User: How can a small helical binder grip a surface that mixes exposed hydrophobic side chains, acidic groups and backbone looking for hydrogen bonds? The target is a putative restriction endonuclease domain-containing protein from Symmachiella, possibly just one domain of it.

Target sequence: MSKPQLFITDADAGLELSAEEYAEADFQPPCKYERAQRRITVLPPPGHYHFLIVERIHELLVTYKFAHKHVIQHVIQESWIAINKKTDRRPDLAVYLHNQDAQQQIPQRIPEIVFEIVSPGSDAHDRDYVEKRNDYEQAGVQEYVIVDRFEHRVTVLRRDDETFVESTLQDGDDYTSPLLPGLQIPLKGII

Starting minibinder: MEDERITNQVRQQIKGISNEFEKELFLEDARLSREQLEFLRDFYRRHGDEVSVRIVERVLERQ

Predicted starting complex, target first:
């Protein structure tokens, strides 16, 4: 009773997949594949600076995790987030905090903090600033951080009740978070 | 179907974790059933990923 294995490539941009089909598919590297409104979105492989920014932030988060026990449970690159029945996202970095609700398994949990590093192009810009902002807000993400080296800023969307409140950081600022007491991510050299 | 979905999710998420110790902690925190862990172990065996097999086996032993 084996199912046919779906193999998705960059030629399949716009292909409609159910949530089950997406969950069971194989994806051709090096592209990243998300699902928006039931259709595959093909994201090109990250450029050199995009990759270096992700690595820098990841290193600081992991260093923080080991220095501040019991705050960060997991840091996952390109984690799978099931937003709803129609949309699946793969953020550059997902941060899962220790929480008091031990009943929920991590694969089904929404991360508390998500980082997206902006890729070039207007479609990529709208995806991060509009589409993903709405998705992460709907899903219950506590903090959504958009790192934009092209516009030289970091946009921090922090949940207040059920909606995001926006603030902006510039070169020369540090990213900090009330969810991660004591963390400082200097933005100089990143944006 | 649901079991396969959950194990596929775990398999994809674990790729984004930096080292074996953190992967092992993640698998423990995922609270998979014995059957789901055995499915993952068998998957990794079929694909020749001996490191992941060892990780899953250590988690199985703690069940």
């Amino acid at each position: 009773m084996s199912k046919p294995q779906l193999f998705i490539t960059d030629a399949d941009a716009g292909l409609e997949l159910s949530a089950e089909e997406y969950a069971e598919a194989d994806f051709q590297p090096p592209c990243k594949y998300e699902r928006a409104q039931r259709r595959i979105t093909v994201l090109p492989p990250p450029g050199h600076y995009h990759f270096l920014i992700v690595e820098r932030i990841h290193e600081l988060l992991v260093t923080y995790k080991f220095a501040h026990k019991h705050v960060i449970q997991h840091v996952i690159q390109e984690s799978w987030i099931a937003i709803n029945k129609k949309t699946d996202r793969r953020p550059d970095l997902a941060v899962y905090l220790h929480n008091q609700d031990a009943q929920q398994q991590i694969p089904q949990r929404i991360p508390e903090i998500v980082f997206e590093i902006v890729s070039p192009g207007s479609d990529a810009h709208d995806r991060d600033y509009v589409e993903k902002r709405n998705d992460y807000e709907q899903a219950g993400v506590q903090e959504y951080v958009i790192v934009d080296r092209f516009e030289h800023r970091v946009t921090v969307l922090r949940r207040d009740d059920e909606t995001f409140v926006e603030s902006t950081l510039q070169d020369g600022d540090d990213y900090t978070s009330p969810l991660l007491p004591g963390l400082q991510i200097p933005l100089k050299g990143i944006i | 179907m649901e079991d396969e979905r959950i194990t596929n999710q775990v398999r994809q998420q674990i790729k984004g974790i930096s080292n074996e110790f953190e992967k092992e902690l993640f698998l423990e925190d995922a609270r998979l059933s014995r059957e789901q862990l055995e499915f993952l172990r068998d998957f990794y065996r079929r694909h020749g990923d001996e490191v992941s097999v060892r990780i899953v086996e250590r988690v199985l032993e703690r069940q």

Reply: It has to cover the greasy parts while giving partners to the polar groups it buries. Here the binder's first helix lies against target W80 and P107, while its second meets H74, I76 and I106. All structures and binding outcomes that follow come from computational prediction, not measurement.

User: What does N8→A + G16→T + S18→T do to the binder?

Reply: It is predicted to weaken binding sharply, leaving no reliable pose. In the parent, the best design so far, N8 hydrogen-bonds to the backbone of target A23, G16 pairs backbone to backbone with Q77, and S18 grazes H58. A branched threonine might crowd that backbone pairing, but the three effects cannot be separated.

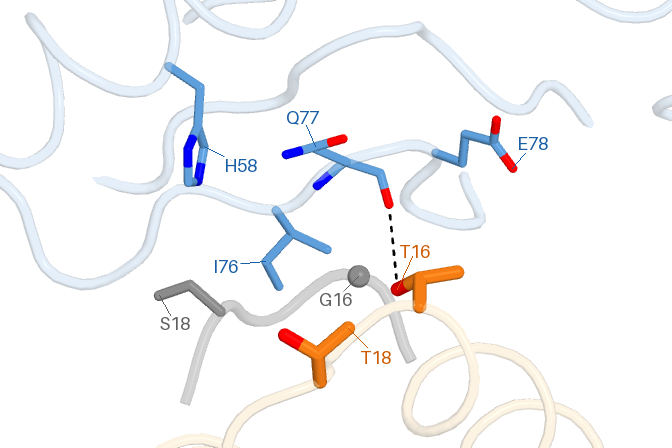
G16→T and S18→T near target H58, I76, Q77 and E78, with old side chains gray, new ones orange and target residues blue. These views use one predicted model apiece and draw its polar contacts as dashes; the discussion ignores those that don't recur across predictions.

User: And Q9→M + Q12→H, in the first helix?

Reply: This pair is predicted to be strongly beneficial and becomes the parent. M9 keeps the glutamine's contacts with target W80 and P107, using a greasier side chain. Where Q12 only leaned on W80, H12 also meets F27 and hydrogen-bonds to the backbone of A23 and A25. A ring with polar nitrogens plausibly suits this mixed spot, though the credit is shared. Binder I6 also settles against target P107 and Q108.

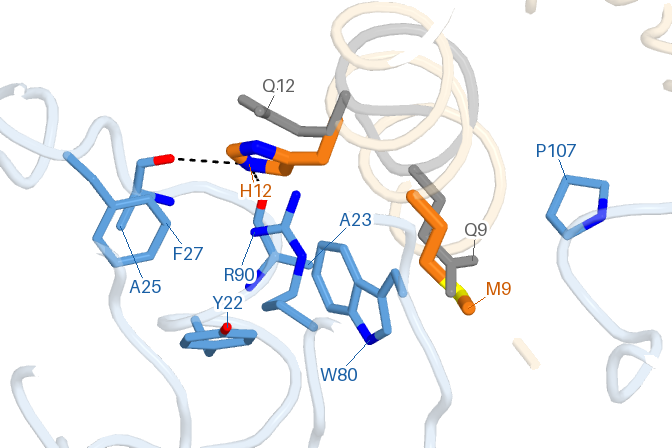
Q12→H and Q9→M among target A23, A25, F27, W80 and P107.

User: What about Q13→L?

Reply: Leucine is predicted to strengthen binding, and it is carried forward. In the parent, Q13 hydrogen-bonds to target Y96 and rests on P107. L13 gives up the bond but nestles among I76, S79, W80 and P107, suggesting that covering this largely nonpolar patch is worth more.

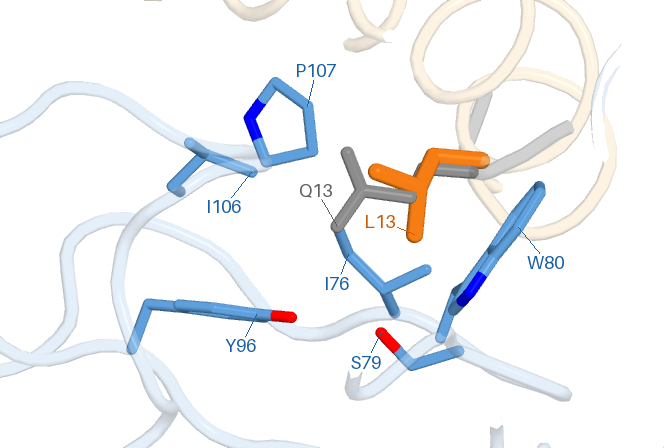
Q13→L with target I76, S79, W80, Y96 and P107.

User: F39→Y + F43→Y, in the third helix?

Reply: The variant is predicted to be neutral, so the parent stays. Position 39 makes no lasting target contact either way. F43 only brushes target Q5 and D26, whereas Y43 hydrogen-bonds to D26, but binder I6 loses its contact with P107.

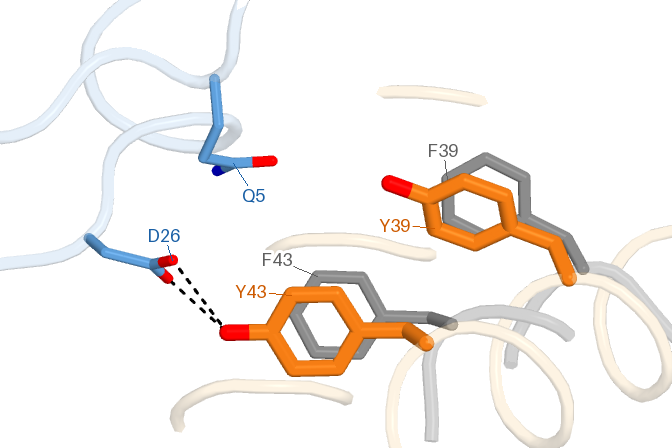
F43→Y and F39→Y with target Q5 and D26.

User: How does S18→Q + F26→Y + D29→E fare?

Reply: It is predicted to be highly deleterious and is dropped. The contacts don't explain why: Y26 still lies on target H74, I76 and I106, E29 still hydrogen-bonds to Q73 and H74, and position 18 just shifts its light touch from H58 to Q77.

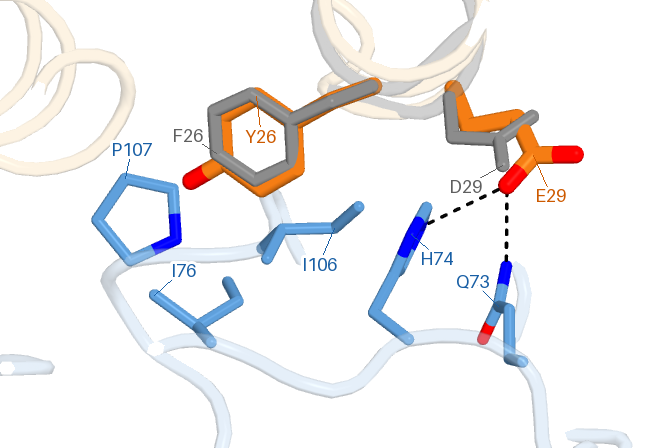
F26→Y and D29→E beside target Q73, H74, I76 and I106.

User: I17→V + L25→V?

Reply: Binding is predicted to weaken greatly, with no dependable placement of the binder, so the parent stands. Its I17 sits in a loop against target I76, and L25 skims H74. Shorter side chains could loosen that packing or the binder's own fold.

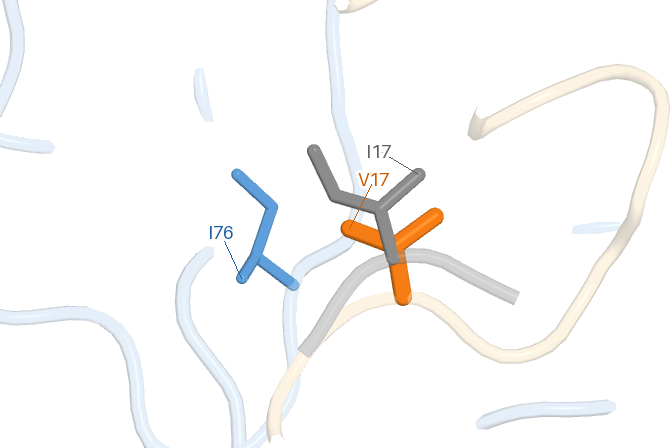
I17→V beside target I76.

User: What happens with G16→T + I17→L?

Reply: This is also predicted to be very deleterious, with an uncertain pose, and is discarded. The parent's G16 and I17 hold target Q77 and I76. Both variants containing T16 fare badly, as do both that replace I17, hinting at a tight shape requirement, although neither position is changed alone.

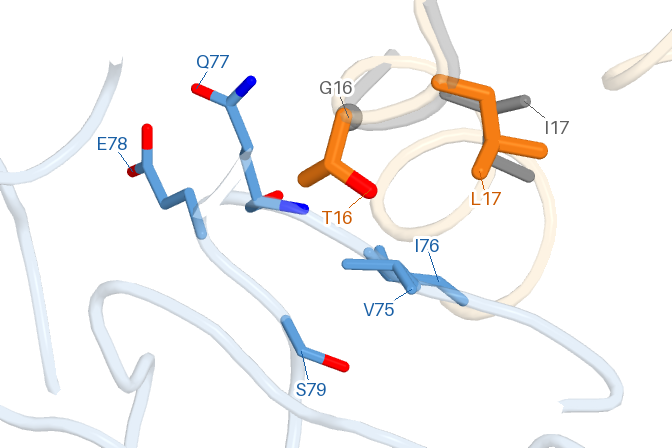
G16→T and I17→L, overlaid on the parent's pose, along target V75 to S79.

User: And E2→Q + N8→D?

Reply: The pair is predicted to weaken binding severely, yields no trustworthy pose and is set aside. The parent's E2 hardly reaches target Q108, but N8 rests against A23 and E24. Aspartate there would put a negative charge beside the acidic E24, a possible cause.

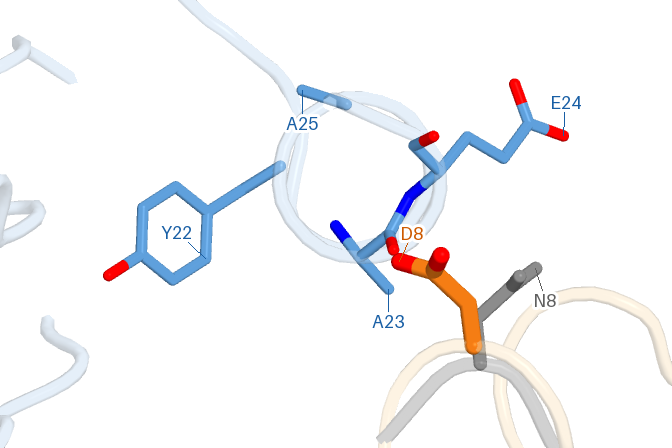
N8→D, overlaid on the parent's pose, near target A23, E24 and A25.

User: What does E4→K do alone?

Reply: It is predicted to leave binding essentially unchanged and is not adopted. E4 sits near the like charge of target E24, and K4 forms a salt bridge with it. An exposed ion pair may earn little because water competes for both partners.

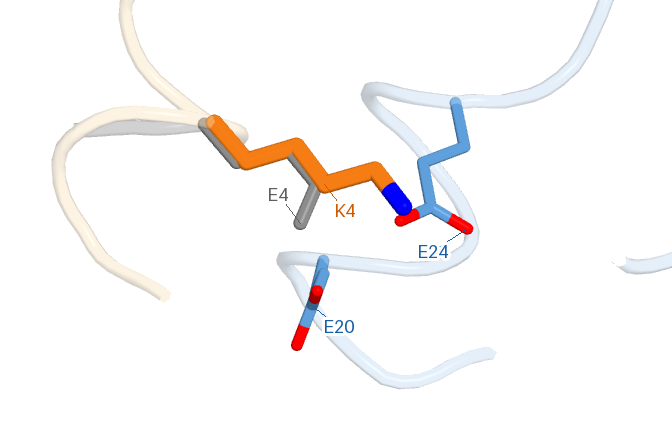
E4→K near target E20 and E24.

User: R11→A + D29→N?

Reply: These are predicted to weaken binding drastically, with no credible pose, and the parent remains. Its R11 hydrogen-bonds to the backbone of target A23 and E24 and forms a salt bridge with D26, none of which alanine's side chain can do. N29 also removes the charge from the group that bonds to Q73 and H74. Either loss could matter.

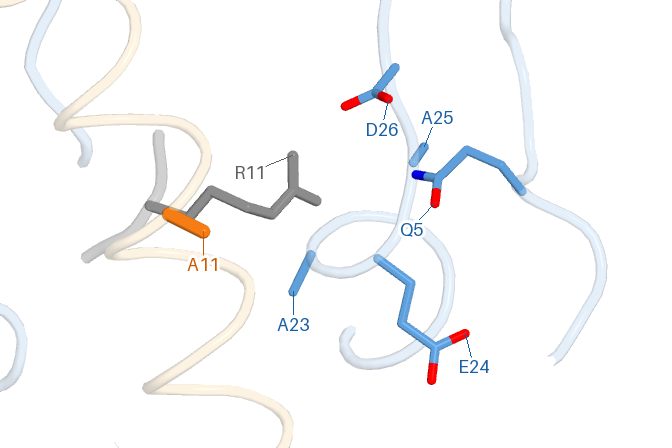
R11→A, overlaid on the parent's pose, near target A23, E24, A25 and D26.

User: How about E4→K + F39→Y + F43→R?

Reply: Together they are predicted to be beneficial, giving a new parent. K4 again pairs with target E24, which Y39 just touches. R43 replaces a glancing phenylalanine contact with a salt bridge to D26 and a hydrogen bond to the E24 backbone, and binder H47 now engages D26 too. Since K4 and Y39 each appeared in neutral variants, arginine at this acidic loop is the likeliest contributor, though it is not isolated.

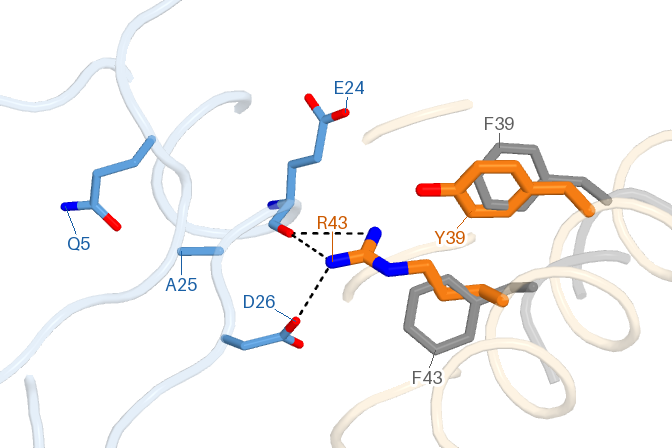
F43→R and F39→Y with target Q5, E24, A25 and D26.

User: G16→Q + R43→L?

Reply: The variant is predicted to weaken binding and is not kept. Q16 still hydrogen-bonds to the backbone of target Q77 and adds contact with E78, but binder I17 slips off I76. L43 loses the arginine's bonds to E24 and D26, and binder H47 lets go of D26. Both regions may contribute.

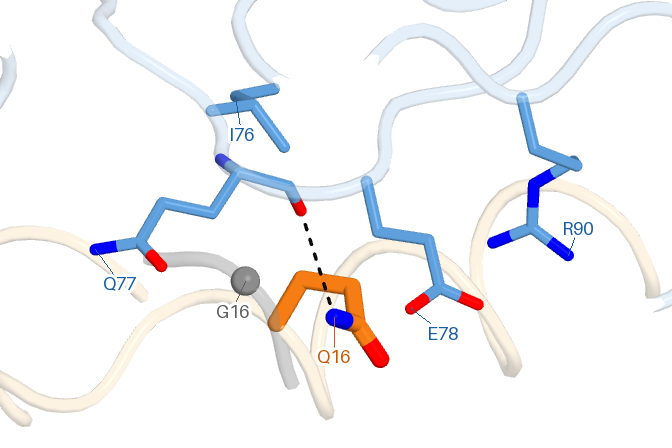
G16→Q near target I76, Q77, E78 and R90.

User: What of F21→Y + V56→A?

Reply: They are predicted to be neutral, and the parent is retained. These positions, in the second and fourth helices, have no persistent contact with the target before or after.

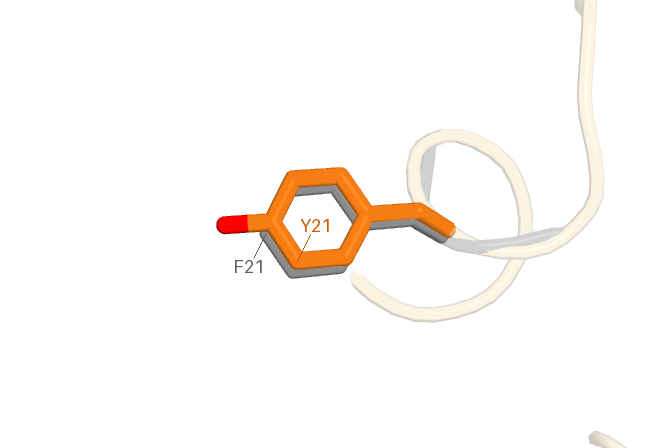
F21→Y, with no target residue near enough to draw.

User: And V10→A?

Reply: Alanine is predicted to make little difference and is not taken up. V10 presses on target P107, which A10 scarcely reaches, and binder F26 loses contact with H74. With M9 and L13 also covering P107, the valine may be dispensable.

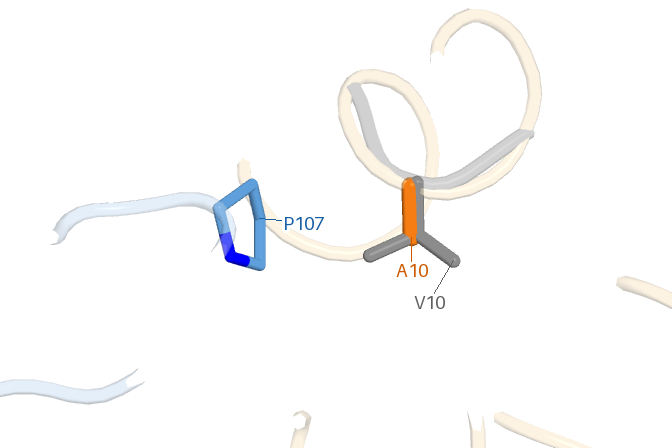
V10→A beside target P107.

User: E2→S + E35→D?

Reply: This pair is predicted to strengthen binding and becomes the parent. Position 2 trades a faint contact with target Q108 for one with E20, binder M1 comes to rest on Q108, and position 35 stays off the interface. Removing a negative charge near E20 might help, but these small shifts offer no firm explanation.

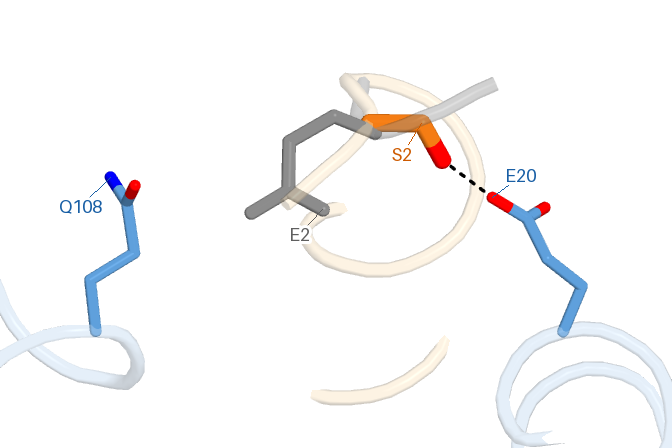
E2→S with target E20 and Q108.

User: What does S2→F + H47→S do?

Reply: Binding is predicted to stay about level, so the parent holds. F2 makes no regular target contact, and S47 gives up the histidine's hydrogen bonds to target Q5 and D26. Binder M1 leaves Q108 while R5 gains contact with A23. The H47 bonds therefore seem optional.

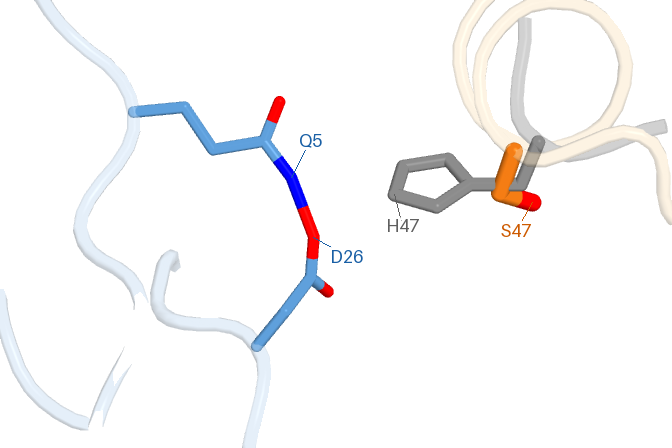
H47→S near target Q5 and D26.

User: Which design is best overall, and what does this target want?

Reply: The best carries E2→S + E4→K + Q9→M + Q12→H + Q13→L + E35→D + F39→Y + F43→R. It is predicted to bind far better than the start, with a confidently modelled interface.

Final sequence: MSDKRITNMVRHLIKGISNEFEKELFLEDARLSRDQLEYLRDRYRRHGDEVSVRIVERVLERQ

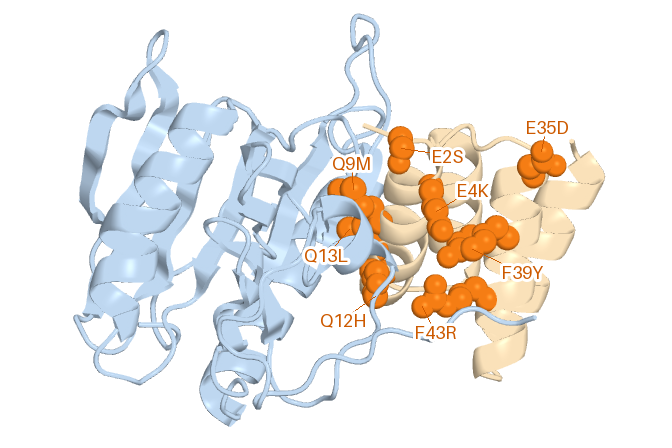
The final complex, with the target pale blue, the binder pale orange and side chains that differ from the start as orange spheres.

The predictions favor hydrophobic side chains at binder positions 9 and 13, covering target W80 and P107, with leucine at 13 the best-isolated gain. Beside them, histidine at 12 combines aromatic packing with hydrogen bonds to the target backbone. The acidic stretch from target E24 to D26 appears to want positively charged hydrogen-bond donors, particularly arginines at binder 11 and 43.

They also favor keeping binder G16, I17, F26 and D29 along the target strand from Q73 to Q77, and N8 against A23. Variants with bulk at 16, an acid at 8, alanine at 11 or even conservative swaps at 17, 26 and 29 are all predicted to bind worse. Those substitutions come in combinations, so they are best avoided without assuming that each is harmful alone.